# Mutations in a nanobody directed at a strand edge of a HypC/HybG/HupF chaperone

The exposed edge of a β-strand offers backbone hydrogen bonds that almost any extended peptide could make. A binder must pair with that edge while also fitting its side chains to the surrounding surface, which here mixed aliphatic, small polar and charged residues. The target was a bacterial hydrogenase formation chaperone of the HypC/HybG/HupF family, and the binder was a nanobody (VHH). All structures and outcomes were computational predictions, and none was confirmed by experiment.

Target sequence: MCLAIPGELVSIDASGVMPMGVVRFAGVSRTVCLACTPEARVGDYVVVHAGYAMAVVDAAAAQETLALLGQ

Starting nanobody: QLQLVESGGGLVQAGGSLRLSCTASGFTVAMGWFRQGPGKEREFVASINVDDGSTYYADSVKGRFTISRDNAKNTLYLQMNSLKSEDTAVYYCAASSIQYIRPQTTPEDYNYWGKGTRVTVSS

This is the structural model for those sequences.
């Protein structure tokens, strides 16, 4: 699976030193660190690399990309 | 570590109004109000996402109650209008360090609780 495919941020846990989020992809969810994307909010789409959210992507653009890929 | 202090409860006639307040001593990402009537389980009333201000209401209070928050005072409010006898309950302020995309409508969604403030609605 190409890591360029965006996933939906479905929860943020702000209790620890580093904010952690659960990102939902088609069929799987992953816990990622949000320290590199402090602007990310639940409902945003993010690109994940090496256990970190690296960028917040526009939700409309992300959903169009997922529709083109059959997601 | 986080403390929540409710205030504003009291005795009010049916059809009347009350405003509840809850001051939080620390950082939260979600807050809400629950209530527990005599002989009943604690039930969801309303919630607010601290970041974007999104709100959600139980059907039984929608249109009558308004949740809001003053970020500068770190204070949560519940404006209760058109009160009915079935609104009689102890009202609890709740808070969480976790924000979910889904509405946070169950007690298990919250890890900090106040001691409650009593509201009595007389007929």
């Amino acid at each position: 699976m190409c890591l360029a495919i965006p996933g939906e941020l479905v929860s943020i846990d702000a209790s620890g030193v580093m904010p952690m989020g659960v990102v939902r992809f088609a069929g799987v969810s992953r816990t990622v660190c949000l320290a590199c994307t402090p602007e990310a909010r639940v409902g945003d789409y993010v690109v994940v690399h090496a256990g970190y959210a690296m960028a917040v992507v526009d939700a409309a653009a992300a959903q169009e990309t997922l529709a083109l890929l059959g997601q | 570590q986080l403390q929540l202090v409710e205030s504003g409860g009291g005795l009010v006639q049916a059809g009347g109004s009350l405003r509840l307040s809850c001051t939080a001593s620390g950082f939260t990402v979600a807050m809400g109000w629950f209530r527990q009537g005599p002989g009943k389980e604690r039930e969801f009333v309303a919630s607010i996402n601290v970041d974007d201000g999104s709100t959600y209401y139980a059907d039984s209070v929608k249109g009558r109650f308004t949740i809001s928050r003053d970020n500068a005072k770190n204070t949560l409010y519940l404006q209760m209008n058109s009160l009915k006898s079935e609104d009689t309950a102890v009202y609890y302020c709740a808070a969480s360090s976790i924000q979910y995309i889904r509405p946070q409508t169950t007690p298990e969604d919250y890890n900090y609780w106040g001691k409650g403030t009593r509201v009595t609605v007389s007929s």

Residues were numbered sequentially along each chain, without an antibody numbering scheme. In the starting complex, binder residues Ser97, Gln99 and Ile101 formed backbone hydrogen bonds with target Ala14, Ile12 and Val10, respectively. Binder Ser97 also lay against target Ser15, Ile98 against Asp13, Gln99 against Val42, Tyr100 against Ser11, and Ile101 against Val10 and Gly43. Binder Asp51 formed a salt bridge with target Arg41. Each step was compared with the reference, the best design up to that point, which was initially the starting nanobody.

## Step 1: I101K

In terms of predicted binding, I101K made the binder inferior to the reference. Ile101 had rested against target Val10 and Gly43, whereas the lysine variant could not be placed reliably. A charged side chain probably suited this nonpolar patch poorly, and the mutation was dropped.

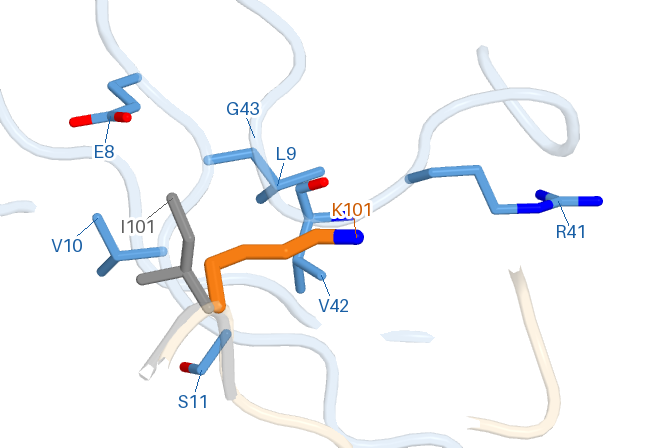
I101K laid onto the earlier pose, with the old side chain in gray, the new one in orange and target residues, including Val10 and Gly43, in blue. Only one of the repeated predictions is pictured each time, with dashes for its possible hydrogen bonds; the description keeps to bonds found in a majority of the models.

## Step 2: D51R and I101L

The modelled grip of the D51R/I101L variant on the target loosened, and no dependable pose emerged. Arginine reversed the charge that had paired with target Arg41, while leucine changed the shape presented to target Val10. Either could have been responsible, and neither was kept.

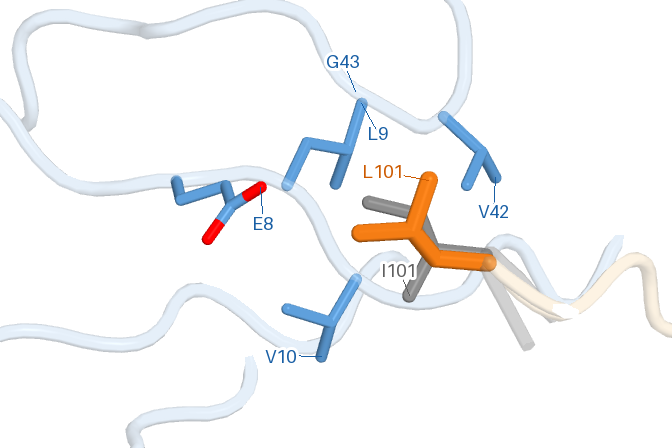
I101L near target Glu8, Val10 and Gly43.

## Step 3: S97T and I101S

S97T with I101S was predicted to be unfavorable for binding, and the complex became uncertain. Threonine added a methyl group where Ser97 had met target Ser15, and serine removed most of the hydrocarbon that had covered target Val10. Their effects were not separated, and the starting design remained the reference.

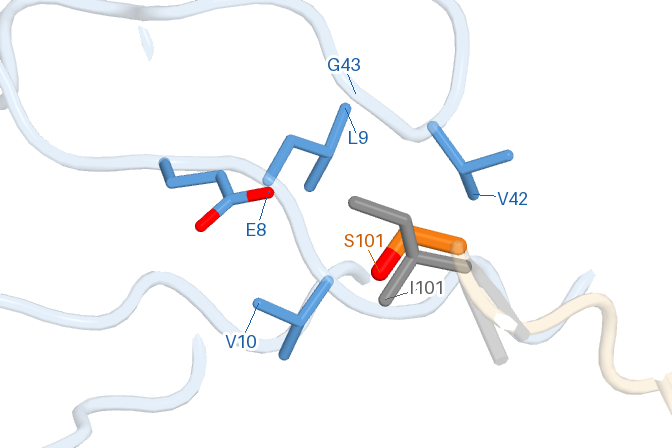
I101S beside target Val10, Val42 and Gly43.

## Step 4: F27S and V29L

Together, F27S and V29L strongly favored predicted binding to the target. Binder Phe27 and Val29 had only grazed target Ala14. Afterwards Ser27 made no persistent contact, while the longer Leu29 lay against target Ile12 and Ala14. Added nonpolar packing was a plausible explanation, although this step isolated neither mutation. The double mutant became the reference.

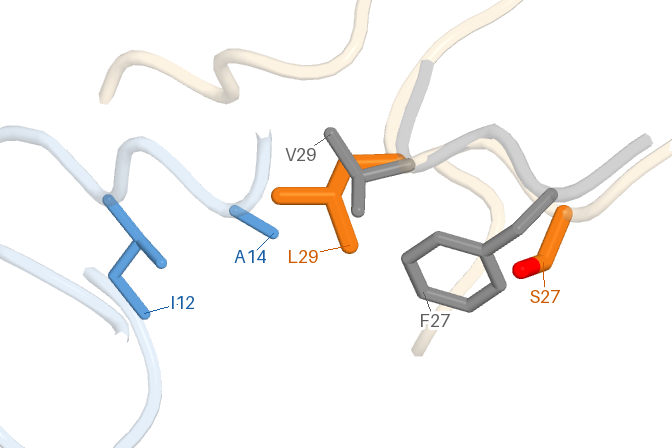
V29L and F27S with target Ile12 and Ala14.

## Step 5: S97T and I101S

Given S97T and I101S in this new background, binding was expected to be greatly diminished. In the reference, Ser97 touched target Ser15, and Ile101 now reached target Glu8 as well as Val10 and Gly43. The variant again lacked a reliable pose, so the preceding gain had not made this pair tolerable, and it was discarded.

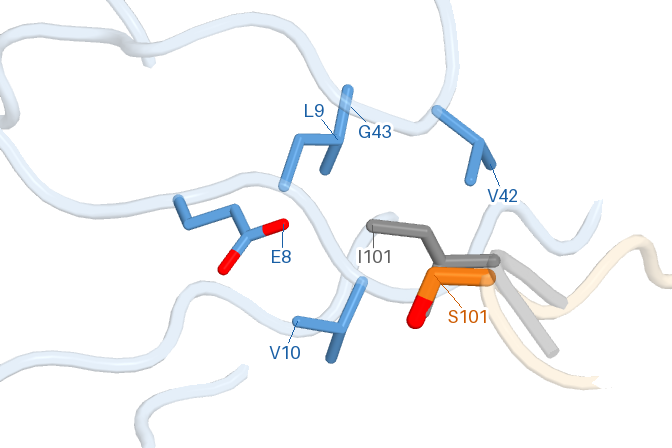
I101S near target Glu8, Val10 and Gly43.

## Step 6: S97R and Q99I

S97R and Q99I made the binder superior to the reference in computed binding. Arg97 preserved the backbone bond to target Ala14 and the contact with Ser15. Ile99 kept the backbone bond to target Ile12 and the contact with Val42, and additionally packed against Ile12. An aliphatic side chain plausibly suited these two aliphatic neighbors better than an amide, but the gain belonged to the pair. Both mutations were carried forward.

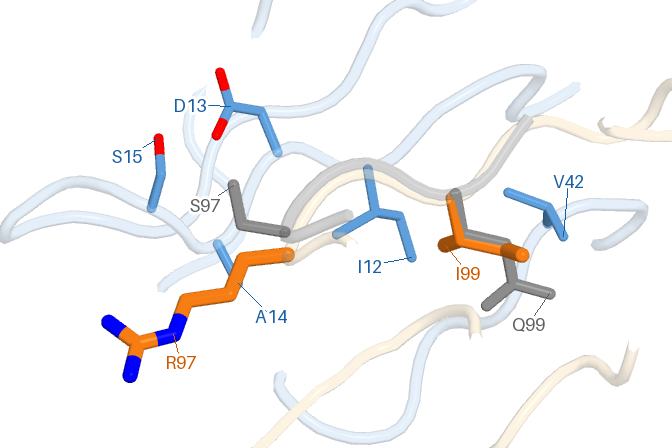
Q99I and S97R with target Ile12, Ala14, Ser15 and Val42.

## Step 7: I99V and Y100H

The predicted grip of the I99V/Y100H variant neither tightened nor loosened appreciably. Val99 retained the backbone bond but lost the packing against target Ile12 and Val42, while His100 met target Ser11 as tyrosine had. The contacts did not explain why the lost packing carried no evident cost. The reference was unchanged.

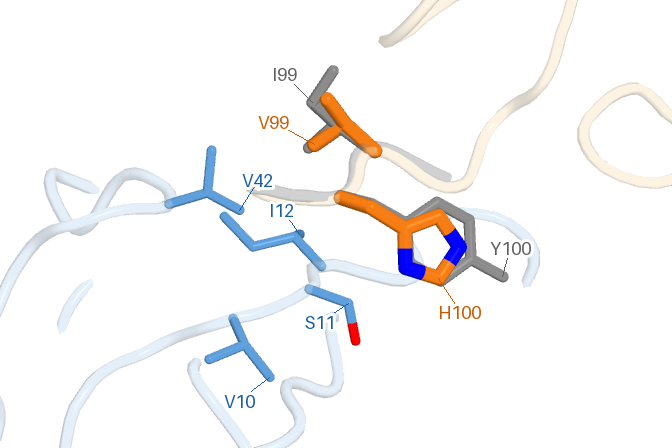
I99V and Y100H beside target Ser11, Ile12 and Val42.

## Step 8: S27F

S27F, a return to the starting residue, was favorable for modelled binding. Ser27 had made no lasting contact, whereas the phenyl ring settled against target Ala14, probably shielding its methyl group from water. This suggested that the gain in step 4 had come from V29L, despite the loss of phenylalanine. The variant became the reference.

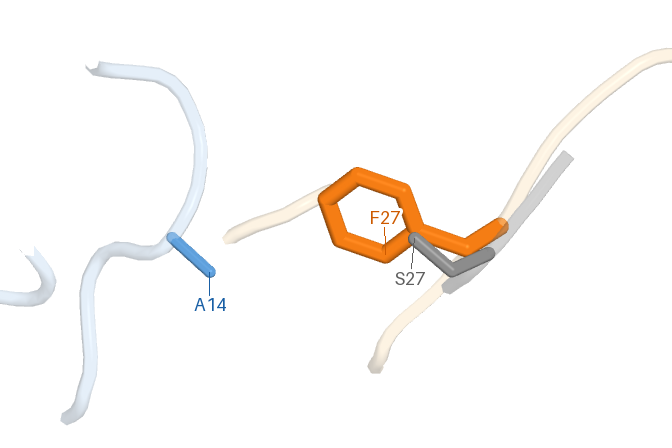
S27F next to target Ala14.

## Step 9: R97N and I101L

Within the binding loop, R97N and I101L disfavored predicted binding. Asn97 reproduced the contacts of arginine with target Ala14 and Ser15. Leu101 kept all those of isoleucine and also reached target Val42. The contacts therefore did not account for the decline, and the pair was set aside.

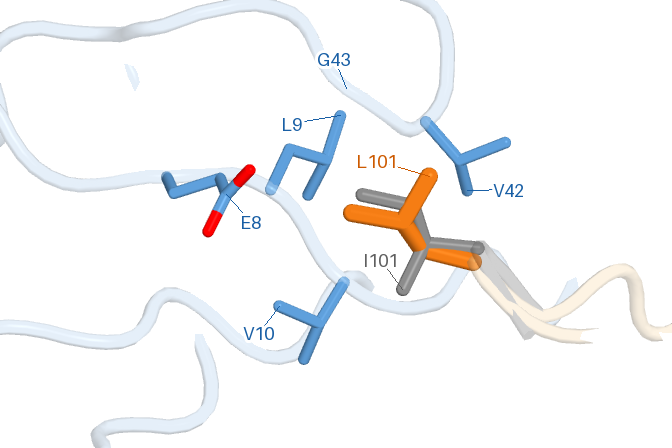
I101L among target Glu8, Val10, Val42 and Gly43.

## Step 10: D51L and R97M

With D51L and R97M, diminished binding was expected. Leu51 still touched target Arg41 but could not form the salt bridge. Met97 kept the contacts of arginine and added packing against target Ala14, while binder Phe27 lost its own contact with that alanine. The missing charge pair or the lost ring contact could each have contributed. Neither mutation was retained.

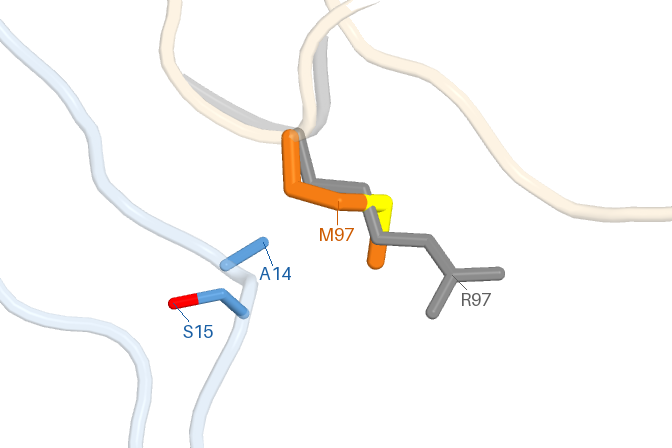
R97M with target Ala14 and Ser15.

## Step 11: I98F and I101R

In predicted binding, I98F and I101R left the binder far inferior to the reference, with no trustworthy pose. A bulky ring replaced the isoleucine beside target Asp13, and a long cation replaced the one beside target Glu8, Val10 and Gly43. The result resembled that of I101K, although I98F may have shared the responsibility. Both mutations were dropped.

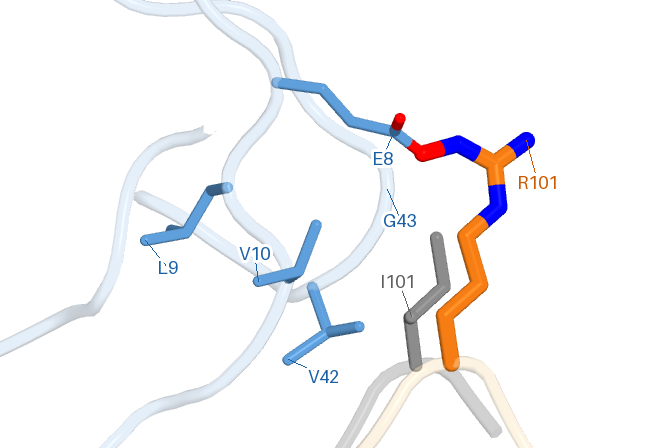
I101R near target Glu8, Val10 and Gly43.

## Step 12: Y100A

The computed grip of the Y100A variant loosened. Tyr100 had lain against target Ser11, whereas alanine only brushed Val10, Ser11 and Val42. Binder Ile101 also lost its contacts with target Glu8 and Gly43, which suggested that the ring helped to seat its neighbor. Tyrosine was retained.

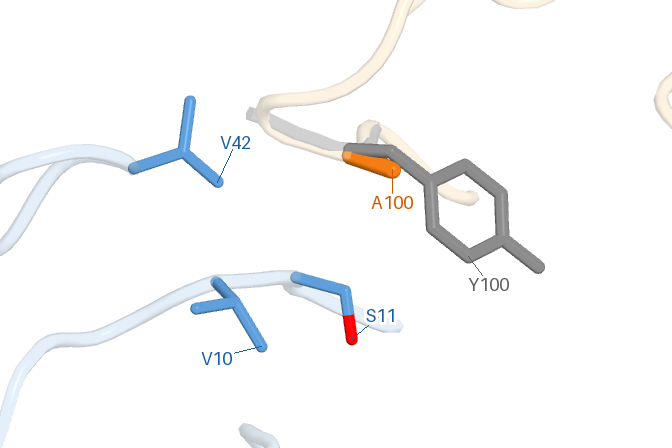
Y100A beside target Val10, Ser11 and Val42.

## Step 13: R97G

R97G was predicted to be unfavorable for binding. Glycine maintained the backbone bond to target Ala14 but lost the contact with Ser15. That loss, perhaps together with greater flexibility in the paired segment, offered a likely reason. Arginine stayed in the reference.

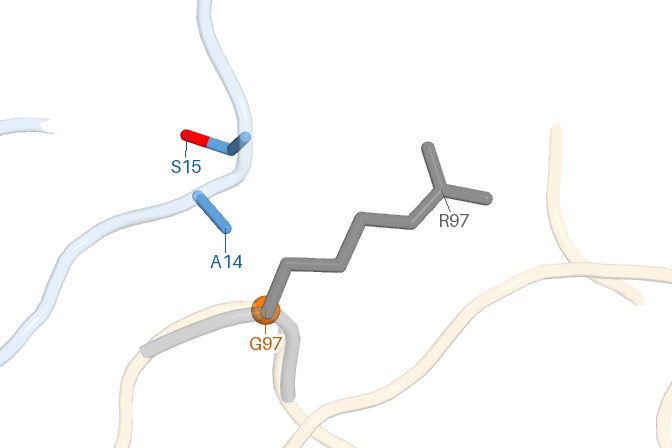
R97G near target Ala14 and Ser15.

## Step 14: I99N

I99N strongly disfavored binding in the model. Asn99 kept the backbone bond but no longer packed against target Ile12 or Val42. Valine had lost the same contacts in step 7 without an evident penalty, albeit alongside Y100H. The cost therefore probably arose from holding a short polar amide beside nonpolar residues. The mutation was rejected.

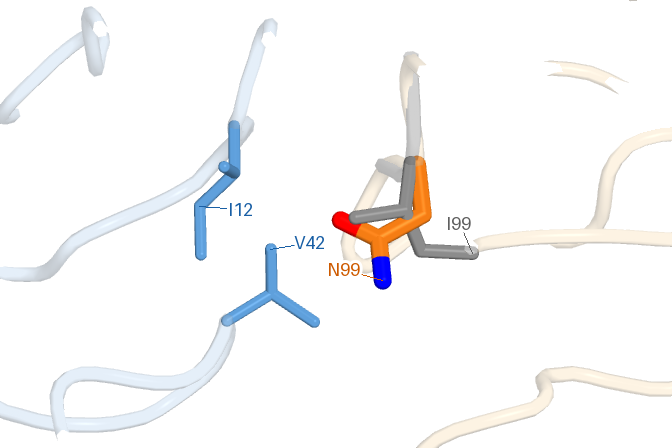
I99N with target Ile12 and Val42.

## Step 15: I99F

Given I99F, the model expected sharply diminished binding and yielded no secure placement. Phenylalanine preserved nonpolar character, but its rigid ring was probably too large for the space that isoleucine had occupied against target Ile12 and Val42. Ile99 was kept.

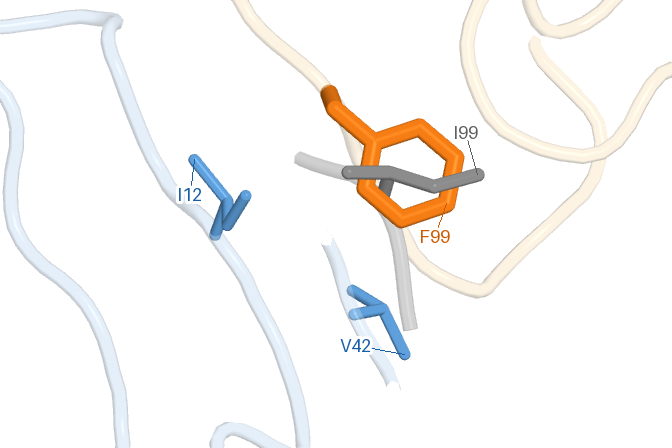
I99F beside target Ile12 and Val42.

## Step 16: L29Q and Y100F

L29Q and Y100F made the binder far inferior to the reference in modelled binding, and its position became uncertain. Glutamine put an amide where Leu29 had met target Ala14, and phenylalanine removed the hydroxyl from the ring beside target Ser11. Loss of the nonpolar leucine contact would have fitted step 4, but a role for the hydroxyl could not be excluded. The reference stood.

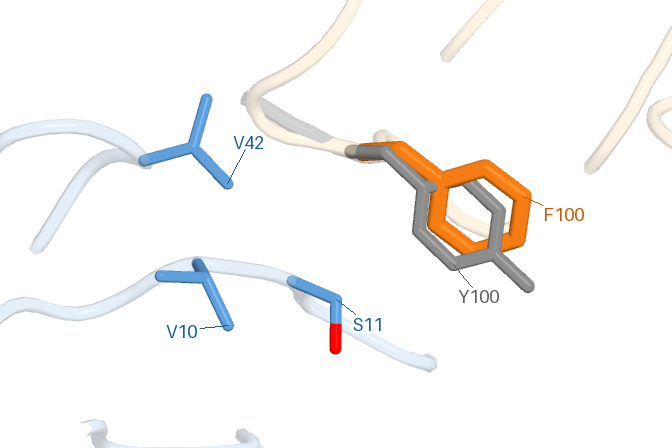
Y100F laid onto the earlier pose, with target Val10, Ser11 and Val42.

## Step 17: R97V and Y100M

The predicted hold of the R97V/Y100M variant on the target weakened. Val97 retained the contacts of arginine and added packing against target Ala14. Met100 exchanged the packing of tyrosine against target Ser11 for glancing contacts with Val10, Ser11 and Val42. This resembled Y100A, although the two mutations were not separated. Neither was adopted.

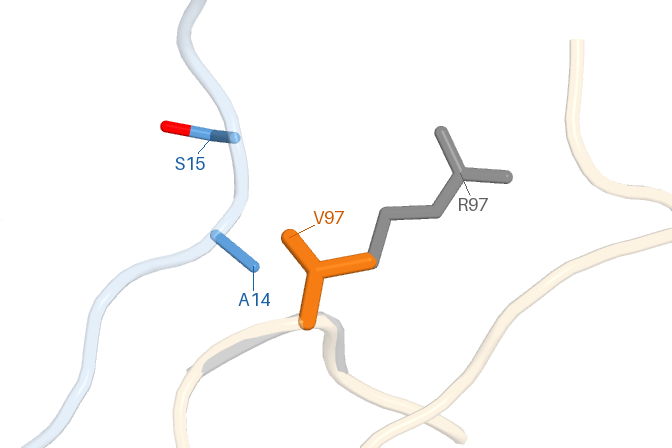
R97V next to target Ala14 and Ser15.

## Step 18: L29I and D51Y

L29I with D51Y was computed to be highly unfavorable for binding, and no reliable complex was obtained. Isoleucine moved the branch point of the side chain facing target Ala14, while tyrosine replaced the carboxylate paired with target Arg41 by a large neutral ring. Shape, charge or both may have mattered. The pair was discarded.

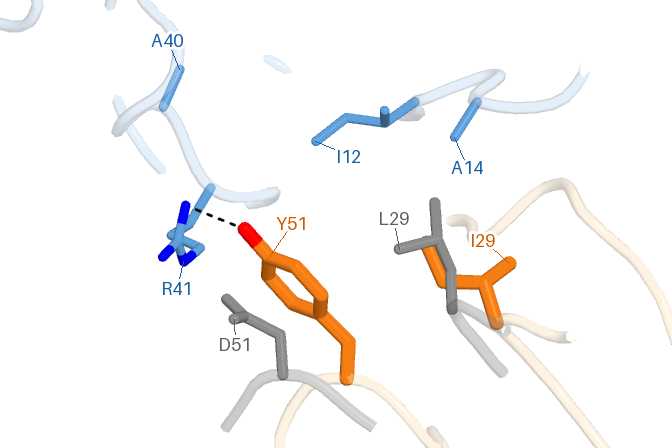
D51Y and L29I with target Ile12, Ala14, Ala40 and Arg41.

## Step 19: I99T and I101Y

I99T and I101Y together strongly disfavored predicted binding. Both backbone bonds persisted. Thr99 still touched target Val42 but lost the packing against Ile12, and Tyr101 kept the contacts of isoleucine while adding target Val42. A hydroxyl in nonpolar surroundings at position 99 or excess bulk at 101 could have explained the loss. The reference was retained.

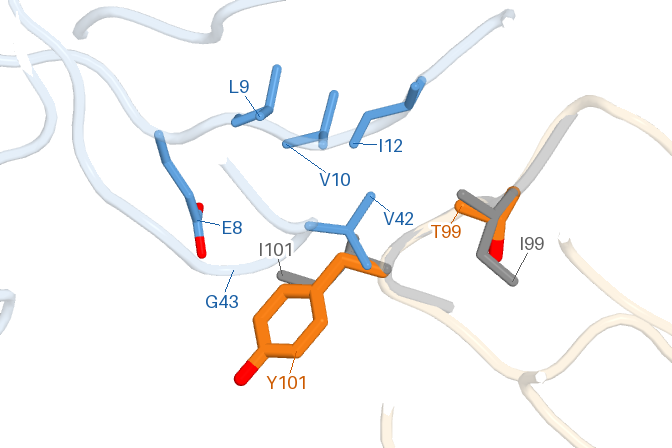
I101Y and I99T among target Val10, Ile12, Val42 and Gly43.

## The final design and the preferences of the site

The best design was the reference established in step 8, which differed from the start by V29L, S97R and Q99I. Its interface was modelled with confidence, and its predicted binding was far better than that of the starting nanobody.

Final nanobody: QLQLVESGGGLVQAGGSLRLSCTASGFTLAMGWFRQGPGKEREFVASINVDDGSTYYADSVKGRFTISRDNAKNTLYLQMNSLKSEDTAVYYCAASRIIYIRPQTTPEDYNYWGKGTRVTVSS

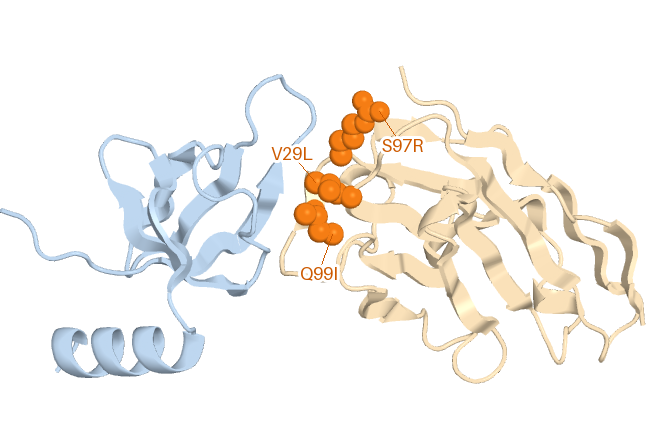
The whole final complex, with the target in pale blue, the binder in pale orange and the side chains changed by V29L, S97R and Q99I as orange spheres.

The predictions favored a binder segment paired through the backbones of residues 97, 99 and 101 with target Ala14, Ile12 and Val10. Those bonds persisted in several poorer variants, so side chains also mattered. Position 99 called for a compact aliphatic residue beside target Ile12 and Val42, with isoleucine preferred to asparagine or phenylalanine and valine tolerated alongside Y100H. Position 101 favored isoleucine against target Glu8, Val10 and Gly43. Every variant that replaced it fared worse, although only lysine was tested alone.

Between these residues, the predictions favored a ring at position 100 against target Ser11, either tyrosine or possibly histidine. At position 97, arginine was preferred to glycine and reached target Ser15, but no contact established a role for its charge. Binder Ile98 lay against target Asp13 and was never varied alone. Outside the paired segment, the favored arrangement placed nonpolar Phe27 and Leu29 against target Ala14, with Asp51 opposite target Arg41, although positions 29 and 51 were changed only in double mutants.

The predictions argued against a short polar or bulky aromatic residue at 99, a positive charge at 101, and truncation at 27, 97 or 100. More tentatively, they also argued against giving up the leucine at 29 or the salt bridge at 51.